The nanobody covers a largely helical surface on a DUF465 domain-containing protein from Adhaeribacter. Exposed hydrophobic side chains on the helices form the middle of the site, and a short connecting loop lies at one edge.

Target sequence: MDKHAKLKELREHLAAFEEETQENNREVAAICQRMLDGKVYGDEANVISQKNSRLKSLEELKIKKRREIKEVESSLQQPLFKS

Starting nanobody: QVQLQESGGGLVQAGGSLRLSCAASGSISGILFTGWYRQAPGKEREFVAGINSNGRIFYADSVKGRFTISRDNAKNTVYLQMNSLKPEDTAVYYCAVLKLEPLGGGSSIYLPYFYWGQGTQVTVSS

Folding the sequences together gives this model.
Amino acid sequence: MDKHAKLKELREHLAAFEEETQENNREVAAICQRMLDGKVYGDEANVISQKNSRLKSLEELKIKKRREIKEVESSLQQPLFKS
Amino acid sequence: QVQLQESGGGLVQAGGSLRLSCAASGSISGILFTGWYRQAPGKEREFVAGINSNGRIFYADSVKGRFTISRDNAKNTVYLQMNSLKPEDTAVYYCAVLKLEPLGGGSSIYLPYFYWGQGTQVTVSS
């Protein structure tokens, strides 16, 4: 596989995880703000738990993806001065 | 970690009153919301009353005018005064808090979590 094409694919995956992380954070903040404003519906514990679990998974996925990107980047940088 | 201990449940005749207490101990910083929930047999747990960190108070429609939530910050305790009790109020009552906790792993990120007490049974006989 072309290493430049692989790198682009990996960066697109990382960007998607980062976007989902931001959306998750906005949704959790909105739920918390709604409760502080007195709009308590009763389902907040389950929803917050699900979003916290997904966030933890996203953090792990981003760490793994950054490692994969670093490995591909390193394999593209051949020493030019070994000879 | 925060620990919650409910007390004050029991058996009472319809029209009677009970007062529930929820004492919080342990790591009590970062509590955004404290509330009472209840669960009757075969039903989902439902919100009853709550108080947020700003002191704003909220009630479920089914208990408005009959139940009163209050807070004693010096004792880290929240109360639920239940008057004019009906058989349909029969449930296990749970105290819950929404608290910010660090994510861990060297992160400076905080996440909201719910913590629950063990519950106290309230039974209202006709």
């Amino acid at each position: 596989m072309d290493k430049h094409a692989k790198l682009k694919e990996l960066r697109e995956h990382l960007a998607a995880f980062e976007e989902e992380t931001q959306e998750n954070n906005r949704e959790v903040a909105a739920i918390c703000q709604r409760m502080l404003d007195g709009k308590v519906y009763g389902d907040e514990a389950n929803v917050i738990s699900q979003k916290n679990s997904r966030l933890k998974s996203l953090e792990e996925l981003k760490i793994k993806k950054r490692r994969e990107i670093k490995e591909v980047e390193s394999s593209l940088q051949q020493p030019l001065f070994k000879s | 970690q925060v620990q919650l201990q409910e007390s004050g449940g029991g058996l009472v005749q319809a029209g009677g009153s009970l007062r529930l207490s929820c004492a919080a101990s342990g790591s009590i910083s970062g509590i955004l919301f404290t509330g009472w929930y209840r669960q009757a047999p075969g039903k989902e747990r439902e919100f009853v009353a709550g108080i947020n960190s700003n002191g704003r108070i909220f009630y479920a429609d089914s208990v408005k005018g009959r139940f009163t939530i209050s807070r004693d910050n010096a004792k880290n305790t929240v109360y639920l005064q239940m008057n004019s009790l009906k058989p349909e109020d029969t449930a296990v009552y749970y105290c819950a808090v929404l608290k910010l906790e660090p994510l861990g792993g060297g992160s400076s990120i905080y996440l909201p979590y719910f913590y629950w007490g063990q519950g106290t049974q309230v039974t209202v006989s006709s």

Numbering is sequential along each chain, with no antibody scheme applied. At the outset, the binder's Phe33, Leu98 and Phe114 gather around the target's Met35. CDR2 faces the target's Leu36 to Val40, while Leu111 and Pro112 of CDR3 lie beside the target's Asn52.

The structures and binding changes are all computed, not measured, and reflect how a model rates each interface. Each variant is compared with the template, the best design up to that point.

## Tyr113His

Tyr113His, in CDR3, leaves predicted binding about the same, and the template is kept. The tyrosine only grazes the target's Asn52, and histidine makes no consistent contact, so there seems to be little here to lose.

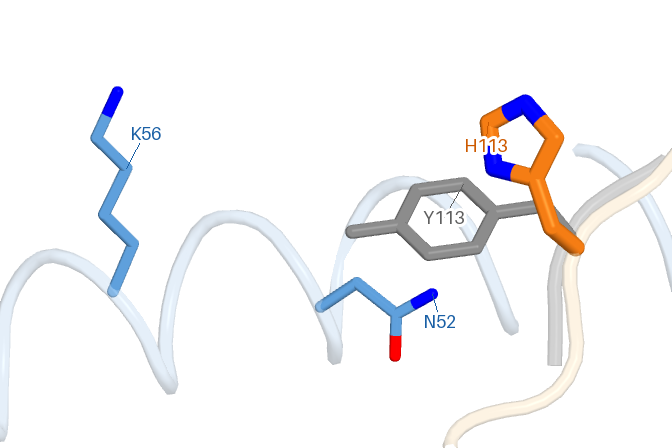
Tyr113His near the target's Asn52 and Lys56, with the old side chain gray, the new one orange and target residues blue. Here and below, any dashes link polar atoms that lie close in one sampled model; only those that persist from model to model count as bonds in the text.

## Leu111Asp

Leu111Asp is disfavored by the calculation and is dropped. The CDR3 leucine rests against the target's Asn52 and Leu55, whereas the aspartate variant cannot be placed reliably on the target. A carboxylate is probably costly to strip of water beside a leucine, with no charged partner to compensate.

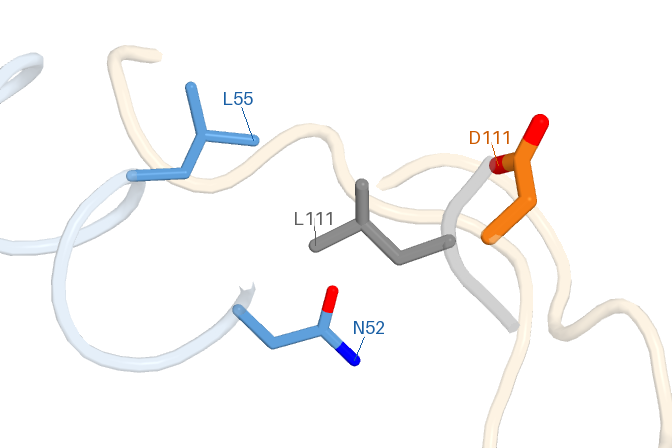
Leu111Asp by the target's Asn52 and Leu55, with the variant laid onto the template's pose.

## Phe58Asn

With Phe58Asn in CDR2, predicted affinity rises, and the variant becomes the template. Phenylalanine lies across the target's Asp37, Gly38 and Val40. Asparagine keeps the Val40 contact and hydrogen-bonds to the Gly38 backbone. Nearby, the binder's Asn52 gains a hydrogen bond to the target's Met35 backbone and framework Phe47 reaches the target's Gly42, although Phe114 loses Met35. The loop's exposed backbone seems better served by a small amide than by a ring.

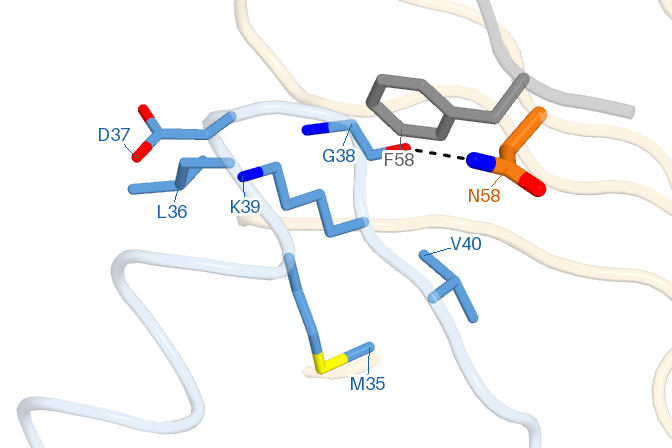
Phe58Asn beside the target's Asp37, Gly38 and Val40.

## Arg56Lys and Leu111Ile

Arg56Lys and Leu111Ile together are expected to help, and both are carried forward. In CDR2, arginine lies against the target's Asp37, while lysine lies against Gly38. In CDR3, isoleucine only brushes the target's Asn52 and Leu55, where leucine had a firmer contact with Leu55. The binder's Leu32 picks up the target's Leu36, but Tyr113 and Phe114 lose contacts. This exchange does not explain the gain, and neither substitution can be credited alone.

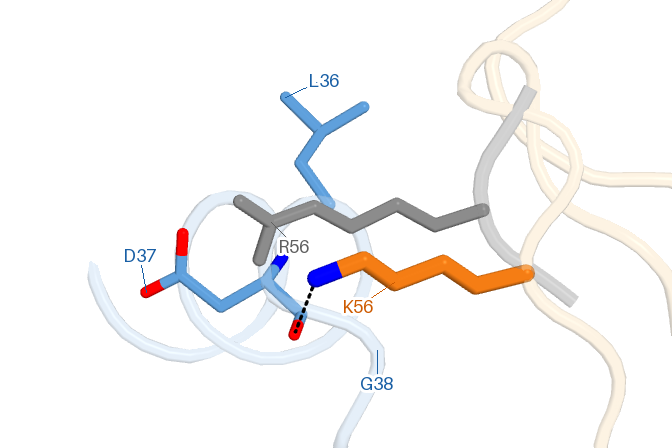
Arg56Lys near the target's Leu36, Asp37 and Gly38.

## Asn58Phe

Asn58Phe restores the original ring, and predicted binding is weaker, so asparagine stays. Phenylalanine touches the target's Gly38 and Val40 but cannot make the side-chain hydrogen bond to the Gly38 backbone. Elsewhere, the binder's Arg45 loses a hydrogen bond to the target's Asn46, and Leu103 gains the target's Leu55. Asparagine is now preferred in two backgrounds, which strengthens the case for a polar partner to this loop.

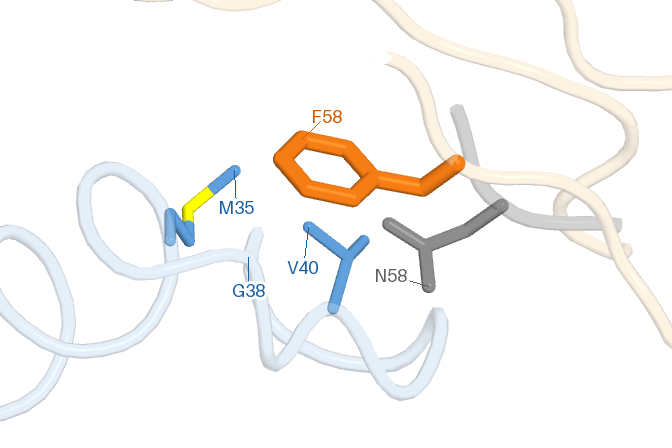
Asn58Phe next to the target's Met35, Gly38 and Val40.

## Lys56Tyr

Lys56Tyr makes no appreciable difference to predicted affinity, and the template stands. Tyrosine keeps lysine's contact with the target's Gly38 and adds Asp37. Since such different side chains fare alike, a positive charge appears unnecessary here, despite the neighboring aspartate.

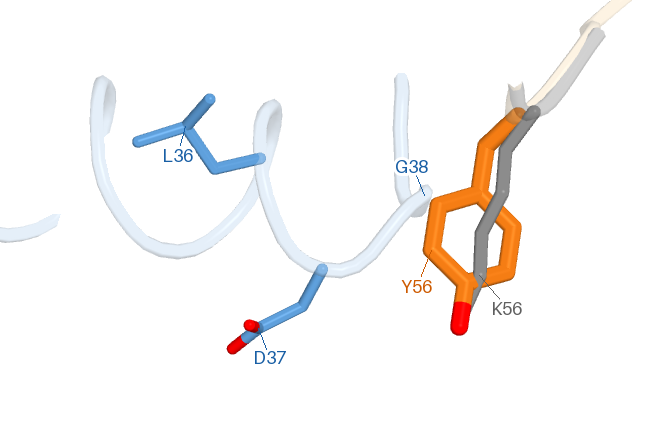
Lys56Tyr alongside the target's Leu36, Asp37 and Gly38.

## Gly104Pro and Gly106Phe

The variant with Gly104Pro and Gly106Phe is more likely to bind, by the model, and takes over as the template. Neither CDR3 glycine has a persistent contact. Phenylalanine now reaches the target's Glu59, Glu60 and Ile63, while proline lightly touches the target's Lys56. The binder's Leu103 also settles against the target's Leu55 and Lys56, though a few contacts around Leu36 and Gly38 are lost.

The footprint thus extends along the helix. The ring plausibly covers Ile63 and the aliphatic parts of the glutamates, and proline may stiffen a glycine-rich loop, but this variant cannot separate the two effects.

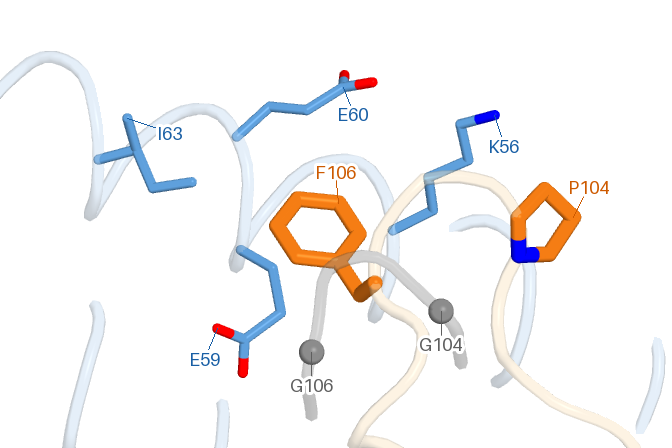
Gly104Pro and Gly106Phe by the target's Lys56, Glu59, Glu60 and Ile63, with the old binder laid onto the new pose.

## Asn52Thr

Asn52Thr, in the binder's CDR2, is favored by the calculation and joins the template. Asparagine touches the target's Leu36 and hydrogen-bonds to its backbone, whereas threonine keeps only the packing. Losing a hydrogen bond does not account for an improvement, but a compact side chain with a methyl group may simply sit better against leucine.

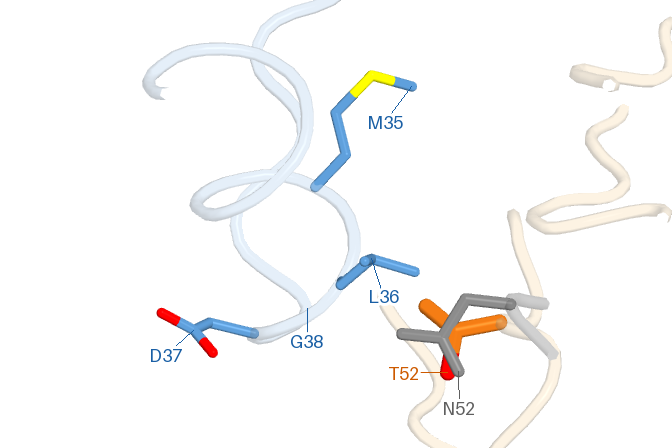
The binder's Asn52Thr near the target's Met35, Leu36 and Asp37.

## Phe106Ile

Predicted affinity falls sharply with Phe106Ile, which is discarded. Isoleucine still touches the target's Glu59 but loses Glu60 and Ile63. Hydrophobicity alone is apparently not enough, and the ring's reach and broad face probably matter.

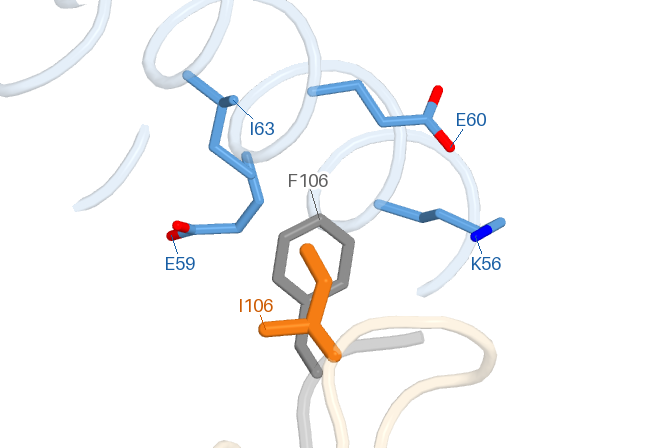
Phe106Ile facing the target's Glu59, Glu60 and Ile63.

## Leu98Ile

Leu98Ile, at the base of CDR3, is expected to hurt, so leucine is retained. Both isomers contact the target's Met35. Elsewhere, Phe114 gains the target's Glu44, while the binder's Asn58 loses a hydrogen bond that the template makes to the Val40 backbone. Branching closer to the main chain may shift the fit slightly, though the local contact gives no clear explanation.

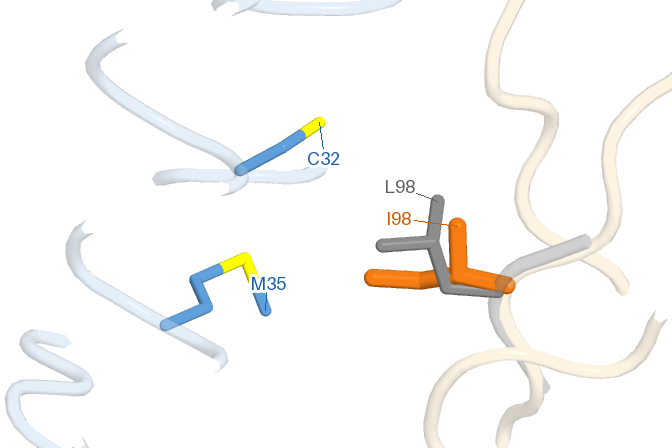
Leu98Ile beside the target's Cys32 and Met35.

## Pro112Leu

Pro112Leu gives weaker predicted binding and is not kept. Proline nestles among the target's Val28, Cys32 and Ile48, with its backbone hydrogen-bonded to the target's Asn52. Leucine preserves all of this except the Ile48 contact. The compact ring probably fits this hydrophobic patch better and may also hold CDR3 in shape.

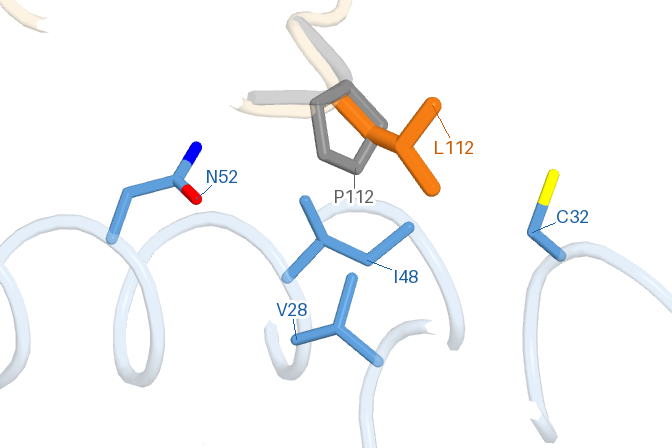
Pro112Leu among the target's Val28, Cys32, Ile48 and Asn52.

## Leu98Asn and Phe106Arg

Combining Leu98Asn with Phe106Arg makes the nanobody far less likely to bind, by the model, and both are rejected. In the template, leucine contacts the target's Met35 and phenylalanine spans Glu59, Glu60 and Ile63. The variant has no dependable binding mode. Arginine might seem a natural match for the glutamates, but two separate hydrophobic contacts are altered at once, so its own effect is unknown.

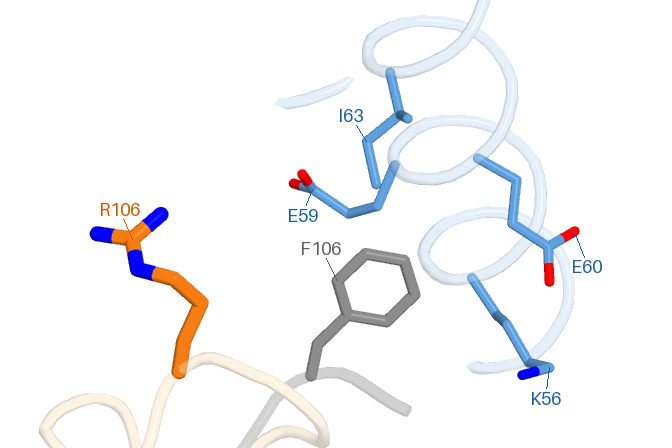
Phe106Arg near the target's Glu59, Glu60 and Ile63, with the variant laid onto the template's pose.

## Pro112Arg

Pro112Arg is strongly disfavored by the calculation, and proline stays. Arginine keeps the target's Cys32 and the backbone hydrogen bond to the target's Asn52, but loses Val28 and Ile48. The binder's Asn58 also loses its bond to the Val40 backbone. The penalty exceeds leucine's, as one would expect for a long, charged side chain on a nonpolar patch.

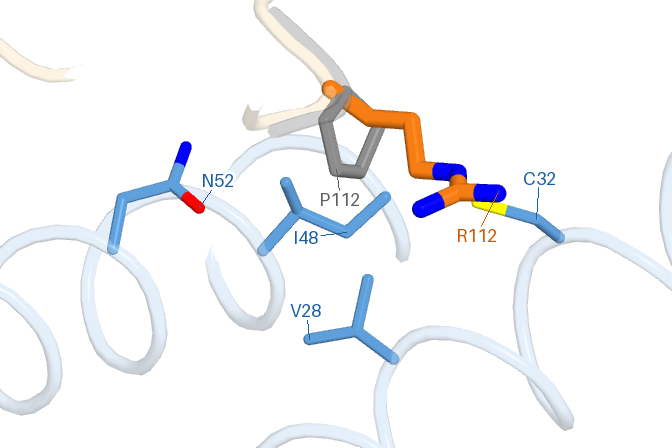
Pro112Arg by the target's Val28, Cys32, Ile48 and Asn52.

## Thr52Asp and Ile111Glu

With Thr52Asp and Ile111Glu, predicted binding is much weaker, and the template is unchanged. Threonine's contact with the target's Leu36 and isoleucine's with the target's Asn52 give way to an uncertain pose. Both substitutions put a carboxylate at a packing position. The result echoes Leu111Asp, although either acid could be responsible.

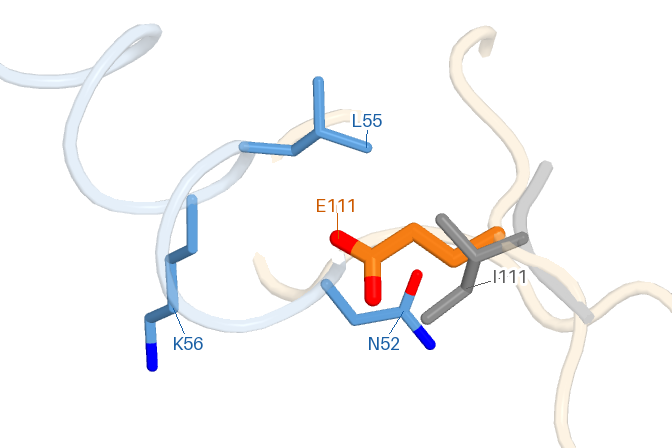
Ile111Glu near the target's Asn52, Leu55 and Lys56.

## Phe106Asn

Phe106Asn is expected to hurt considerably and is set aside. Asparagine holds none of the ring's contacts with the target's Glu59, Glu60 and Ile63. Its neighbors rearrange too: Leu103 trades the target's Lys56 for Glu59, Pro104 loses a backbone hydrogen bond to that lysine, and Ile109 loses Glu59. This suggests that the ring helps seat the whole tip of CDR3.

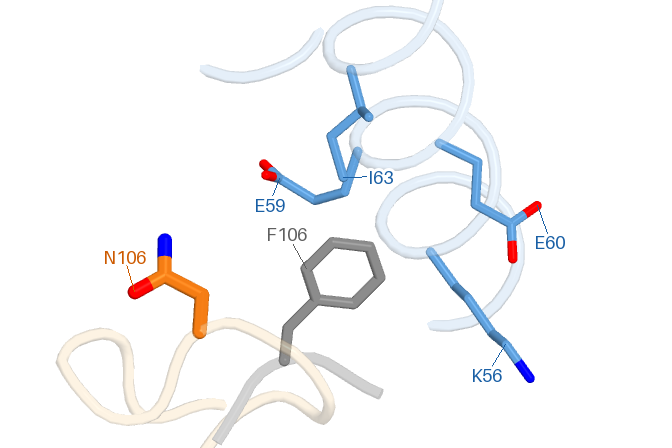
Phe106Asn opposite the target's Lys56, Glu59, Glu60 and Ile63.

## Asn54Lys

For Asn54Lys in CDR2, predicted affinity is essentially unchanged, and asparagine remains. It only skims the target's Leu36, and lysine finds no lasting partner. The position appears peripheral enough to accept a charge.

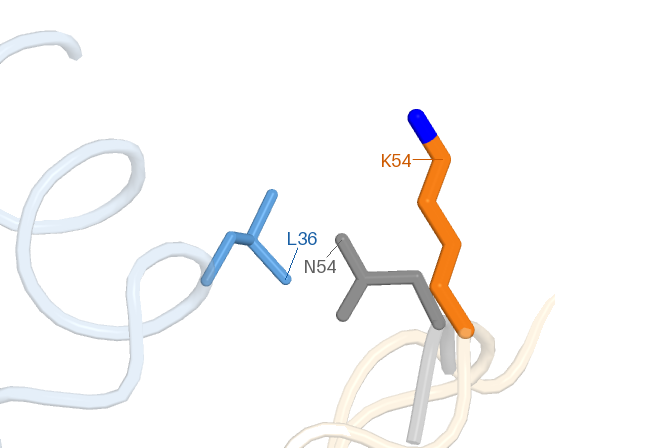
Asn54Lys near the target's Leu36.

## Phe106Ile and Ile111Thr

Phe106Ile paired with Ile111Thr brings a large fall in predicted affinity, and neither is adopted. At position 106, isoleucine again retains only the target's Glu59. Threonine replaces packing against the target's Asn52 with a hydrogen bond to it. Pro104 loses its bond to the target's Lys56, and the target's Ile48 exchanges Pro112 for Phe114. Phe106Ile is very damaging alone, so we learn only that threonine does not rescue it.

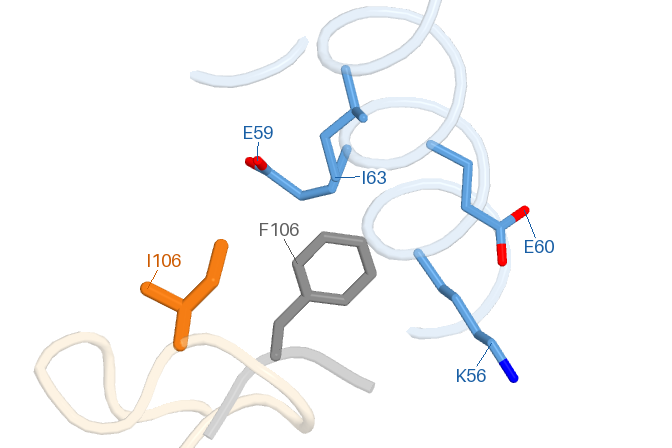
Phe106Ile by the target's Lys56, Glu59, Glu60 and Ile63.

## Thr52His and Phe114Met

The calculation heavily disfavors Thr52His with Phe114Met, and the template is retained. Histidine still touches the target's Leu36, and methionine, like phenylalanine, contacts Met35 and Ala45. The changes lie around them: the binder's Phe33 loses the target's Met35 and Val40, and the binder's Lys56 loses Asp37. New contacts from Phe47 to Gly38 and from Asn58 to the Leu36 backbone suggest a shifted fit at the target's loop. Either the bulkier histidine or the loss of the phenyl ring could cause it.

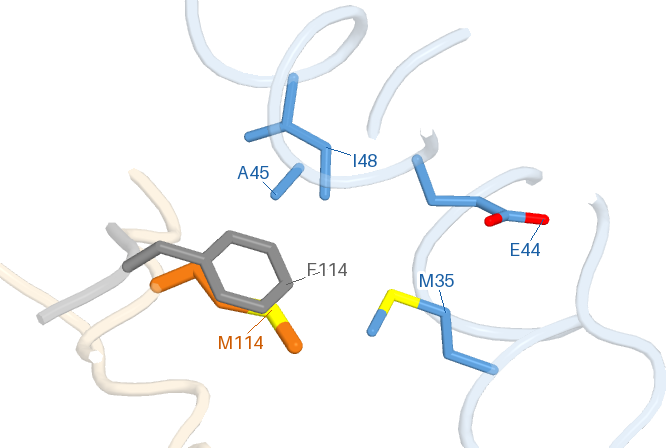
Phe114Met near the target's Met35, Glu44, Ala45 and Ile48.

## What the target asks of a binder

The best design overall carries Asn52Thr, Arg56Lys, Phe58Asn, Gly104Pro, Gly106Phe and Leu111Ile. Its predicted binding is much stronger than that of the starting nanobody, and its interface is modelled with confidence.

Final nanobody: QVQLQESGGGLVQAGGSLRLSCAASGSISGILFTGWYRQAPGKEREFVAGITSNGKINYADSVKGRFTISRDNAKNTVYLQMNSLKPEDTAVYYCAVLKLEPLPGFSSIYIPYFYWGQGTQVTVSS

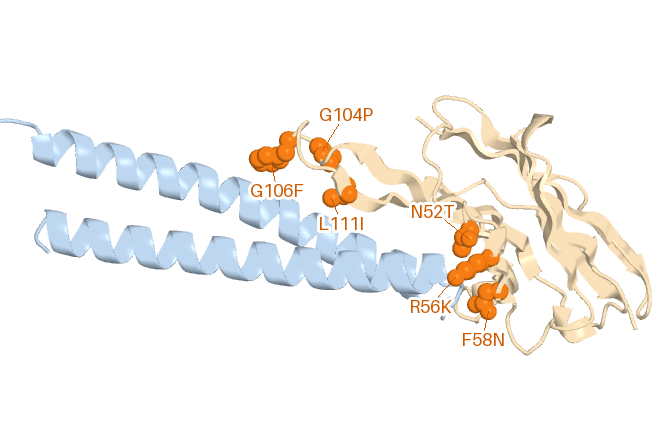
The final complex, with the target pale blue, the binder pale orange and side chains that differ from the start as orange spheres.

The predictions favor a hydrophobic center, with the binder's Phe33, Leu98 and Phe114 around the target's Met35, and Pro112 against the target's Val28, Cys32 and Ile48. Shape matters here, since even isoleucine at 98 or leucine at 112 is disfavored.

Along the target's helix, they favor a broad ring at binder position 106 to span Glu59, Glu60 and Ile63, supported by Leu103, Pro104 and Ile109. Position 111 does well with an aliphatic side chain beside the target's Asn52. At the loop end, small residues are preferred: asparagine at 58 to hydrogen-bond with the Gly38 and Val40 backbone, and threonine at 52 against the target's Leu36.

Binder positions 54, 56 and 113 tolerate the alternatives tried. The predictions argue against an acid at 111, arginine at 112, a smaller side chain at 106 and a return to phenylalanine at 58.